Nanobody variants against a VRR-NUC domain protein

The target is a VRR-NUC domain-containing protein from Phascolarctobacterium faecium.

Target sequence: MERTEKDVERYLCKRVKELGGKAYKFVSPGNAGVPDRVIIIPVQTDLGIGLTYFAEVKKPGELPRPLQKVVMRQMAHKGANVFTVATYEDVDDACEDMKKDRRDIEVAVRYAEKRGVL

Starting nanobody, numbered sequentially along the chain: QVQLVESGGGSVQAGGSLRLSCAASGSNISNAKMGWFRQAPGKEREGVAALRVLTDSTYYADSVKGRFTVSLDNAKNTVYLQMNSLKPEDTALYYCAAQRGFPGGELDPDDVDYWGQGTQVTVSA

The two are predicted to dock like this:
Amino acid sequence: MERTEKDVERYLCKRVKELGGKAYKFVSPGNAGVPDRVIIIPVQTDLGIGLTYFAEVKKPGELPRPLQKVVMRQMAHKGANVFTVATYEDVDDACEDMKKDRRDIEVAVRYAEKRGVL
Amino acid sequence: QVQLVESGGGSVQAGGSLRLSCAASGSNISNAKMGWFRQAPGKEREGVAALRVLTDSTYYADSVKGRFTVSLDNAKNTVYLQMNSLKPEDTALYYCAAQRGFPGGELDPDDVDYWGQGTQVTVSA
């Protein structure tokens, strides 16, 4: 059974929700080539911090189009976290990477709090 | 899981050119940052060039800017390092490297997830 772009997107939304986050549909009228989803992952600290990612979803075997790559590069240069997924494995890998980011930030904040700089 | 296989090393006279290849296999590399490190005898391993596969953003060490070009062939999952105007100080063991996650900028050797075996480049005067 071949997976569609919609199957991959649905799986991404499910796995992000399992992390305690949410993947919102991202639309920027007049700006072609923006990624399909903006993802918010909460970070458990007293600072009210969250991690934000932008995901381009493709069906298996497809790569982002040239315009999409240009837009994602511009977003990344401004500090956005961008990624692409085309398979359930890609989604699982991205979720593990987001979990690592969250863990790393939580550790860093706890260390800073113990040192009295936060 | 990604495997990296380098090729294209060898000996060349100063002023010459070589093209290194790094074929990636296994997992999808679309989100990876890929690049090259080198290590000369008695020196620390240093970053040479890198690119972010998703965005084609590139980085070069100051010592190689204008002489080396990193590029990607998506169809072959292969990263290349075109080395022009080679100098004896470019002599080193060159390693392909890949880092997963969401990094910007140059490759951090502490965050590299996959290393190649290395390929020797020797530049004679």

All structures here are computed models, and all binding outcomes are predictions drawn from them, not measurements.

1. Consider V53I in the binder's CDR2. Relative to the parent, here the starting design, predicted affinity is lowered. V53 only grazes target K69, and the variant cannot be placed reliably on the target. The contacts do not explain why a slightly larger side chain should hurt.

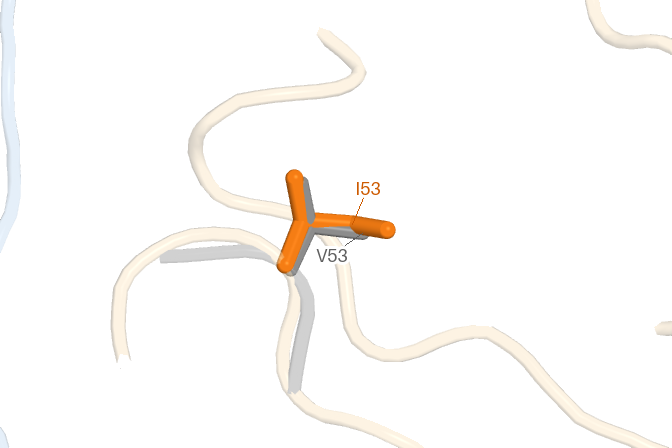
V53I, with the old side chain gray and the new one orange; target residues, blue in close-ups, are too distant to be drawn here. These views use one predicted model apiece and draw its polar contacts as dashes; only those that persist from model to model count as bonds in the text.

2. Swapping in N28R in CDR1 and R100N in CDR3 is predicted to leave a far weaker binder. In the parent, N28 hydrogen-bonds to target D90, while R100 forms a salt bridge with target D97 and a hydrogen bond to the backbone of D93. The variant has no dependable model. Removing a positive charge from this acidic patch is a plausible cause, but the two mutations cannot be separated.

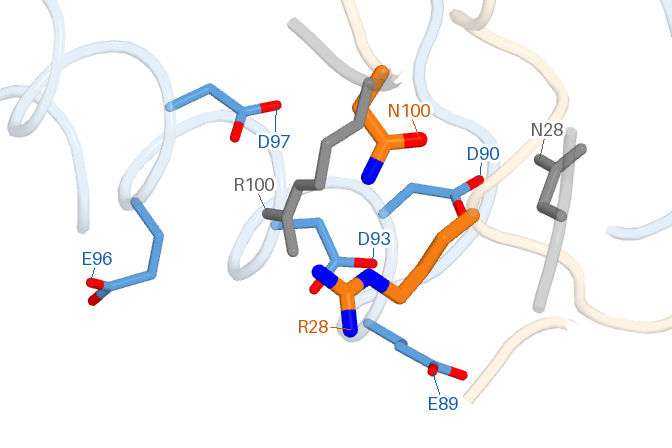
N28R and R100N laid onto the parent's pose, with target E89, D90, D93, E96 and D97.

3. S57D in CDR2 and G101R in CDR3: predicted binding is down against the parent. Binder S57 brushes target R73 and H77, and the backbone of binder G101 hydrogen-bonds to target D97. How the variant sits is uncertain. Arginine may disturb a backbone shape that glycine allows, though the new aspartate could also be responsible.

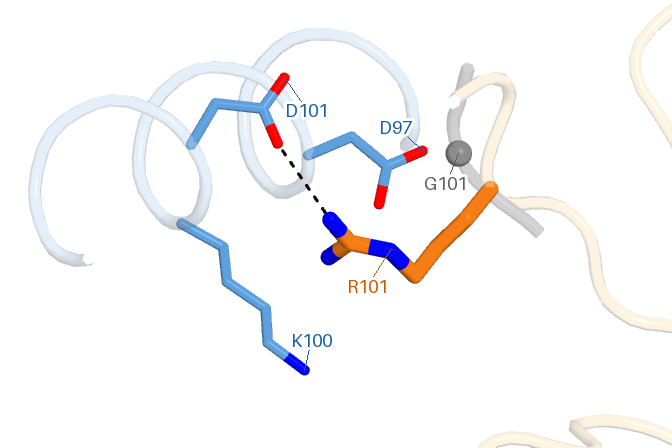
G101R, with target D97, K100 and D101.

4. The variant with L54I in CDR2 and F102W in CDR3 is predicted to be strongly affinity-lowering. Binder L54 rests against target M72, V82, F83 and T84. Binder F102 nestles among target Y53, N81, F83, D97, M98 and D101. Both replacements are hydrophobic, yet no convincing complex emerges, which suggests that shape matters at one or both sites.

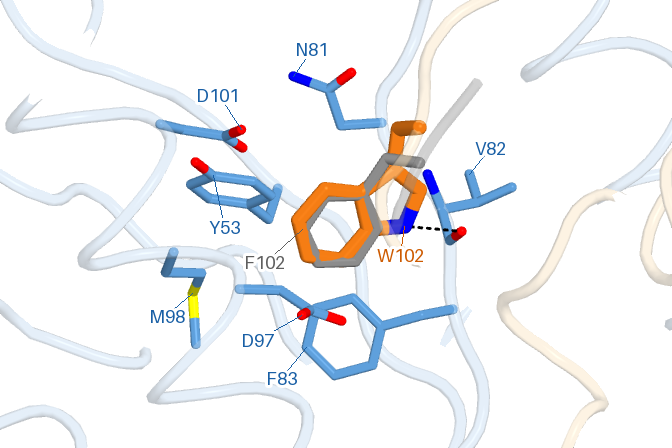
F102W, with target Y53, N81, V82, F83, D97, M98 and D101.

5. Consider R52V with V53E, both in CDR2. Computed affinity falls far below the parent's. Binder R52 hydrogen-bonds to the backbone of target V82, which a valine side chain cannot do. A glutamate at 53 could in principle pair with target K69, but the variant's placement is too doubtful to show this or to assign blame.

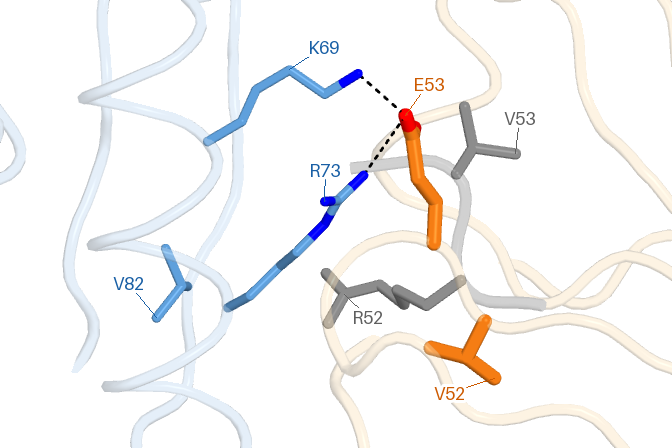
R52V and V53E, with target K69, R73 and V82.

6. Swapping in F102Y alone is expected to leave a much weaker binder. Tyrosine adds only a hydroxyl to the ring lying among target Y53, F83 and M98, yet the binder no longer settles into a clear position. The pocket probably lacks either room for that group or a hydrogen-bond partner to offset its burial.

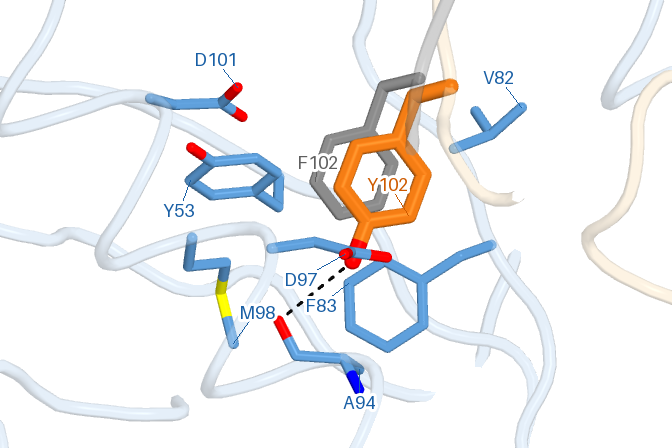
F102Y, with target Y53, F83, A94, M98 and their neighbours.

7. P103R in CDR3: predicted binding is up against the parent. The proline makes no lasting contact. The arginine forms salt bridges with target D101 and D104, lies along target D97 and K100, and hydrogen-bonds to D97 through its backbone. Elsewhere, binder D56 and R100 gain salt bridges with target R73 and E89 respectively, and binder T55 meets target A76. In CDR1, N28 loses target D90 and N31 loses target F83. The added charge pairing appears to outweigh these losses, and this variant becomes the parent.

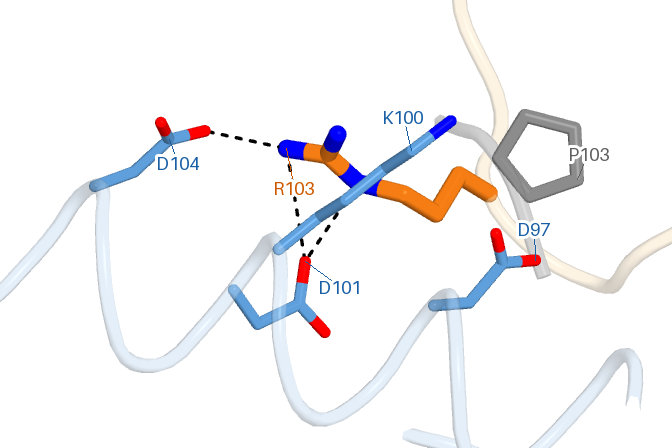
P103R, with the earlier binder laid onto the new pose beside target D97, K100, D101 and D104.

8. The variant with R52F and T55V in CDR2 is modelled as affinity-enhancing. Binder position 52 trades its hydrogen bond to the backbone of target V82 for nonpolar contact with that residue. Position 55 shifts from target A76 to M72 and R73, with a backbone hydrogen bond to R73, recovering contacts it has in the starting design. Binder N31 regains target F83, and binder D56 again pairs with target K69. Binder R100 now leans on target D97 but loses salt bridges to E89 and D93, and binder F102 loses a backbone hydrogen bond to D97. A more hydrophobic CDR2 may suit the surface around target M72 and V82, though neither mutation can be credited alone. Both carry forward.

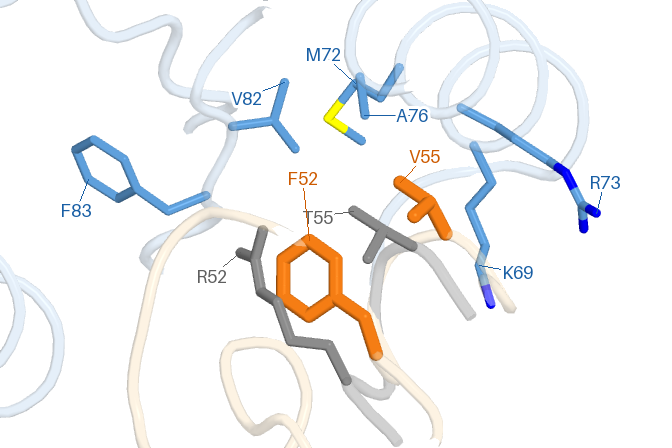
R52F and T55V, with target K69, M72, R73, A76, V82 and F83.

9. Consider R100K in CDR3. Relative to the new parent, predicted affinity is sharply lowered. Binder R100 lies against target D93 and D97 and forms a salt bridge with D97. Lysine keeps the charge but yields no trustworthy complex, suggesting that arginine's reach or its flat, hydrogen-bonding guanidinium group matters too.

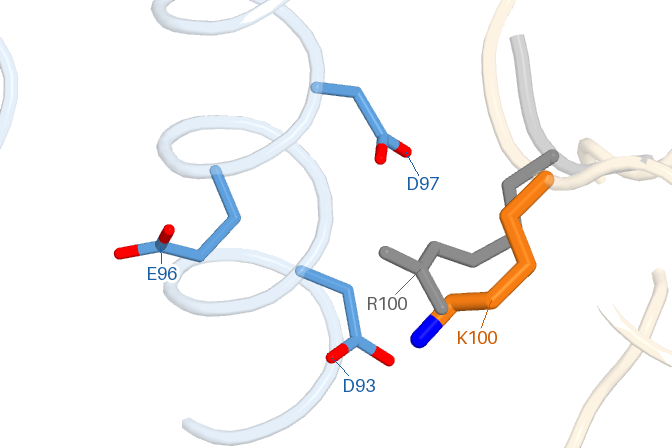
R100K laid onto the parent's pose, with target D93, E96 and D97.

10. Swapping in N31T in CDR1 together with R100K is predicted to leave a far weaker binder. Binder N31 contacts target F83 and T84 and hydrogen-bonds to the T84 backbone; the variant's contacts cannot be read with confidence. Because R100K is very damaging alone, this says little about threonine at 31.

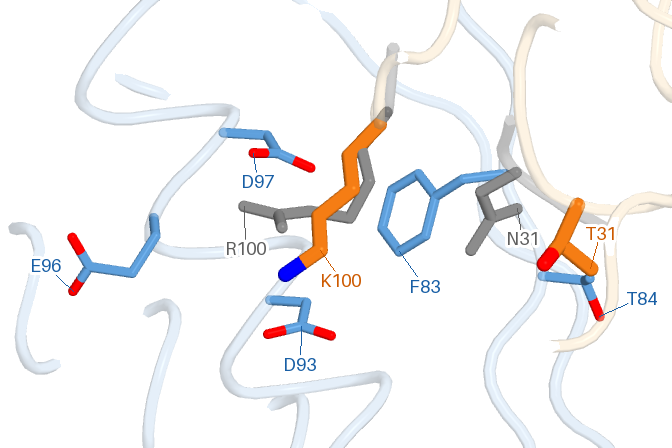
N31T and R100K laid onto the parent's pose, with target F83, T84, D93, E96 and D97.

11. F52M in CDR2: predicted binding is about level with the parent. The phenylalanine touches target V82, whereas the methionine touches target A76, and binder R100 slips away from target D93. Either hydrophobic side chain seems able to find a useful contact here. The parent keeps F52.

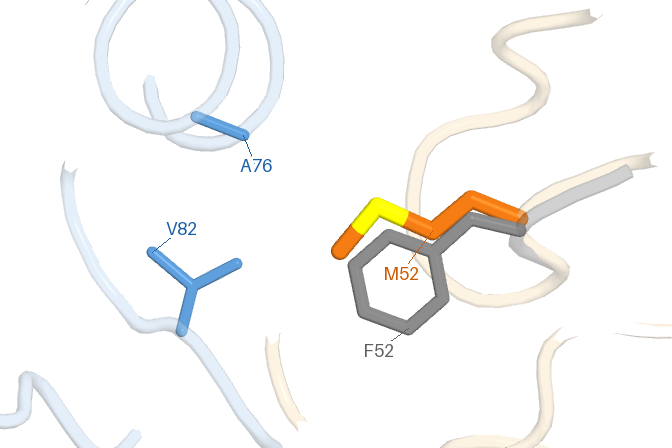
F52M, with target A76 and V82.

12. The variant with L54Y and F102Y is computed to be strongly affinity-lowering. In this parent, L54 still covers target M72 and V82 to T84. Binder F102 fills its pocket, now including target A94, and shares a backbone-to-backbone hydrogen bond with target V82. The variant has no well-defined binding mode. F102Y could account for the loss, as in variant 6, so the effect of L54Y is unknown.

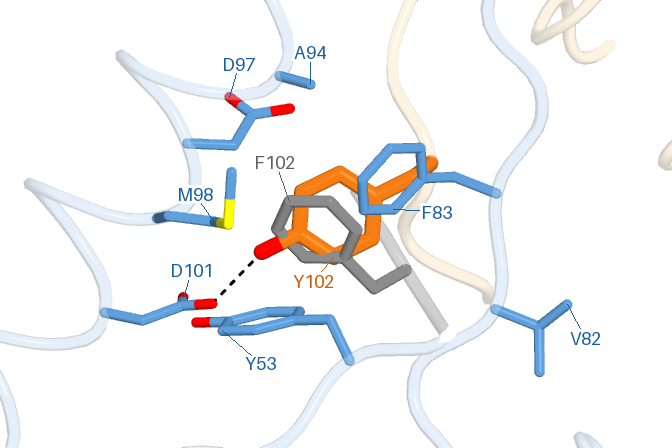
F102Y, with target Y53, V82, F83, A94, D97, M98 and D101.

13. Consider F102T alone. Expected affinity drops far below the parent's, and the model cannot seat the variant securely. Threonine is small and partly polar, so it probably leaves empty much of the space that the phenyl ring fills among target Y53, F83, A94 and M98.

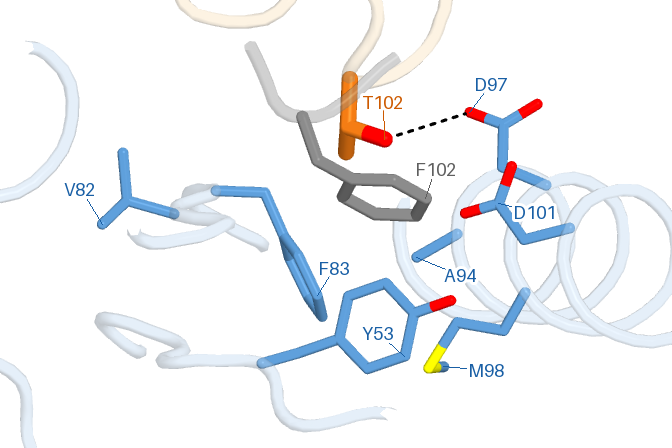
F102T, with target Y53, F83, A94, M98 and nearby residues.

14. Swapping in L54Y and F102V is predicted to leave a much weaker binder. Both of the parent's main hydrophobic contacts around target F83 are altered, and no reliable arrangement results. Valine is nonpolar but may be too short for the pocket, although the bulkier tyrosine at 54 could contribute.

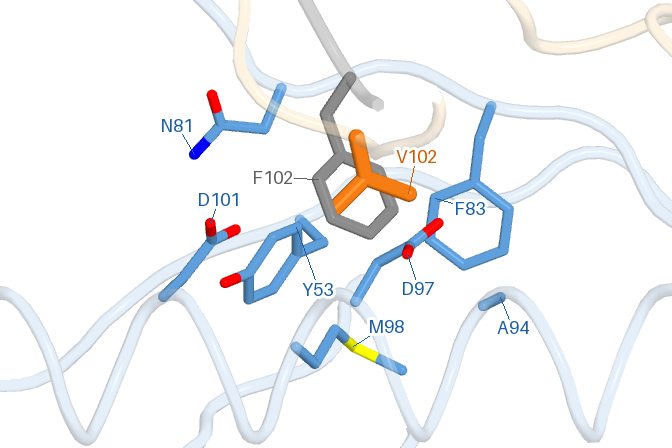
F102V, with target Y53, N81, F83, A94, D97, M98 and D101.

15. G104P and D111K in CDR3: predicted binding is up against the parent. Binder G104 has no persistent contact, while the proline rests on target A76 and may stiffen the loop. Binder D111 pairs with target K100 but sits near the like charge of target D104; the lysine forms a salt bridge with D104 instead. Binder S57 also gains a hydrogen bond to target H77, and binder R100 loses contact with target D93. The gain could come from added packing, relieved repulsion or both. Both mutations join the parent.

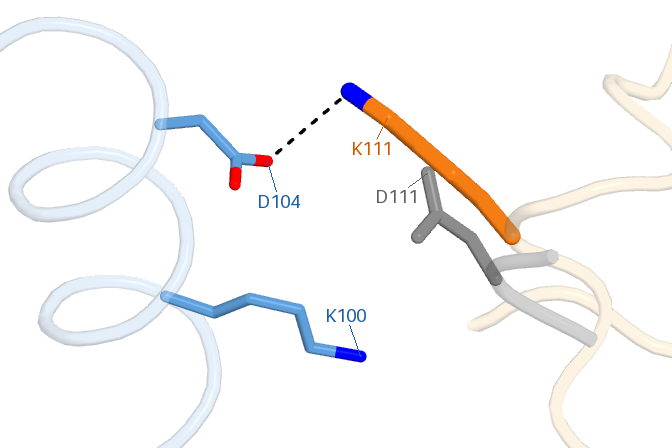
D111K, with target K100 and D104.

16. The variant with S30R in CDR1 and S57Y in CDR2 is predicted to be roughly affinity-preserving. Binder S30 only skims target L63 and T84, whereas the arginine lies against both and forms a salt bridge with target D90. Binder Y57 keeps the hydrogen bond to target H77 and adds packing against R73 and H77. Binder F102 gains packing with target A94 and loses it with V82. The extra contacts bring no clear benefit, perhaps because ordering and desolvating larger side chains offsets them. The parent is unchanged.

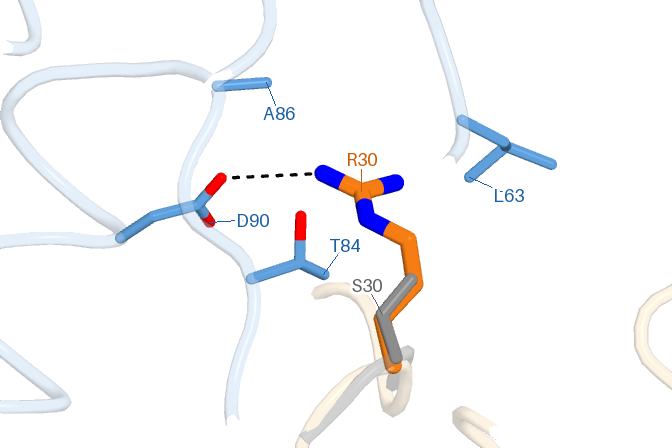
S30R, with target L63, T84, A86 and D90.

The best design is variant 15, which carries R52F, T55V, P103R, G104P and D111K. It is predicted to bind far better than the starting nanobody, and its interface is modelled with confidence.

Final sequence: QVQLVESGGGSVQAGGSLRLSCAASGSNISNAKMGWFRQAPGKEREGVAALFVLVDSTYYADSVKGRFTVSLDNAKNTVYLQMNSLKPEDTALYYCAAQRGFRPGELDPDKVDYWGQGTQVTVSA

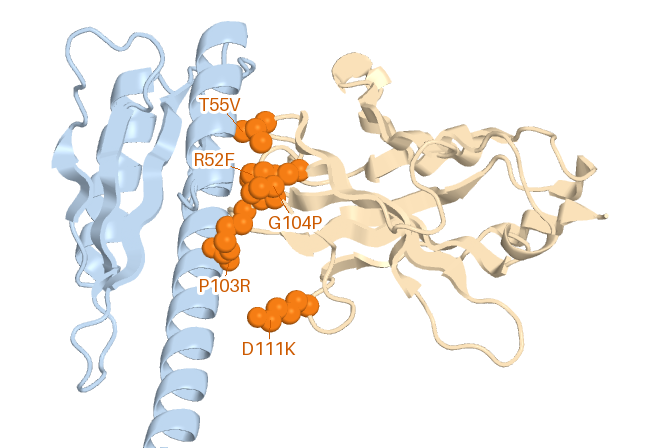
The whole final complex, with the target pale blue, the binder pale orange and the side chains that differ from the start as orange spheres.

The predictions favor a binder with a closely fitted hydrophobic centre over the target strand from V82 to T84. The clearest preference is phenylalanine at binder position 102, in the pocket lined by target Y53, F83 and M98. Binder L54 and N31 cover the same strand and are sensible to keep, though neither is varied alone. Beside them, phenylalanine or methionine serves at 52, together with valine at 55 against target M72 and R73.

Around that centre, the predictions favor matched charges. Binder R100 pairs with target D97, R103 with target D101, and K111 with target D104. The binder's acidic D56 and D113 meet target K69 and K100 respectively. Binder P104, favored in combination with K111, adds contact with target A76, while binder S27, N28 and S57 hydrogen-bond to target E89, D90 and H77 in that order.

The predictions argue most clearly against tyrosine or threonine at binder position 102 and lysine at 100, and less strongly against isoleucine at 53. Every paired mutation that replaces F102 or R100 also fares badly, and enlarging 30 and 57 together adds contacts without a clear predicted gain.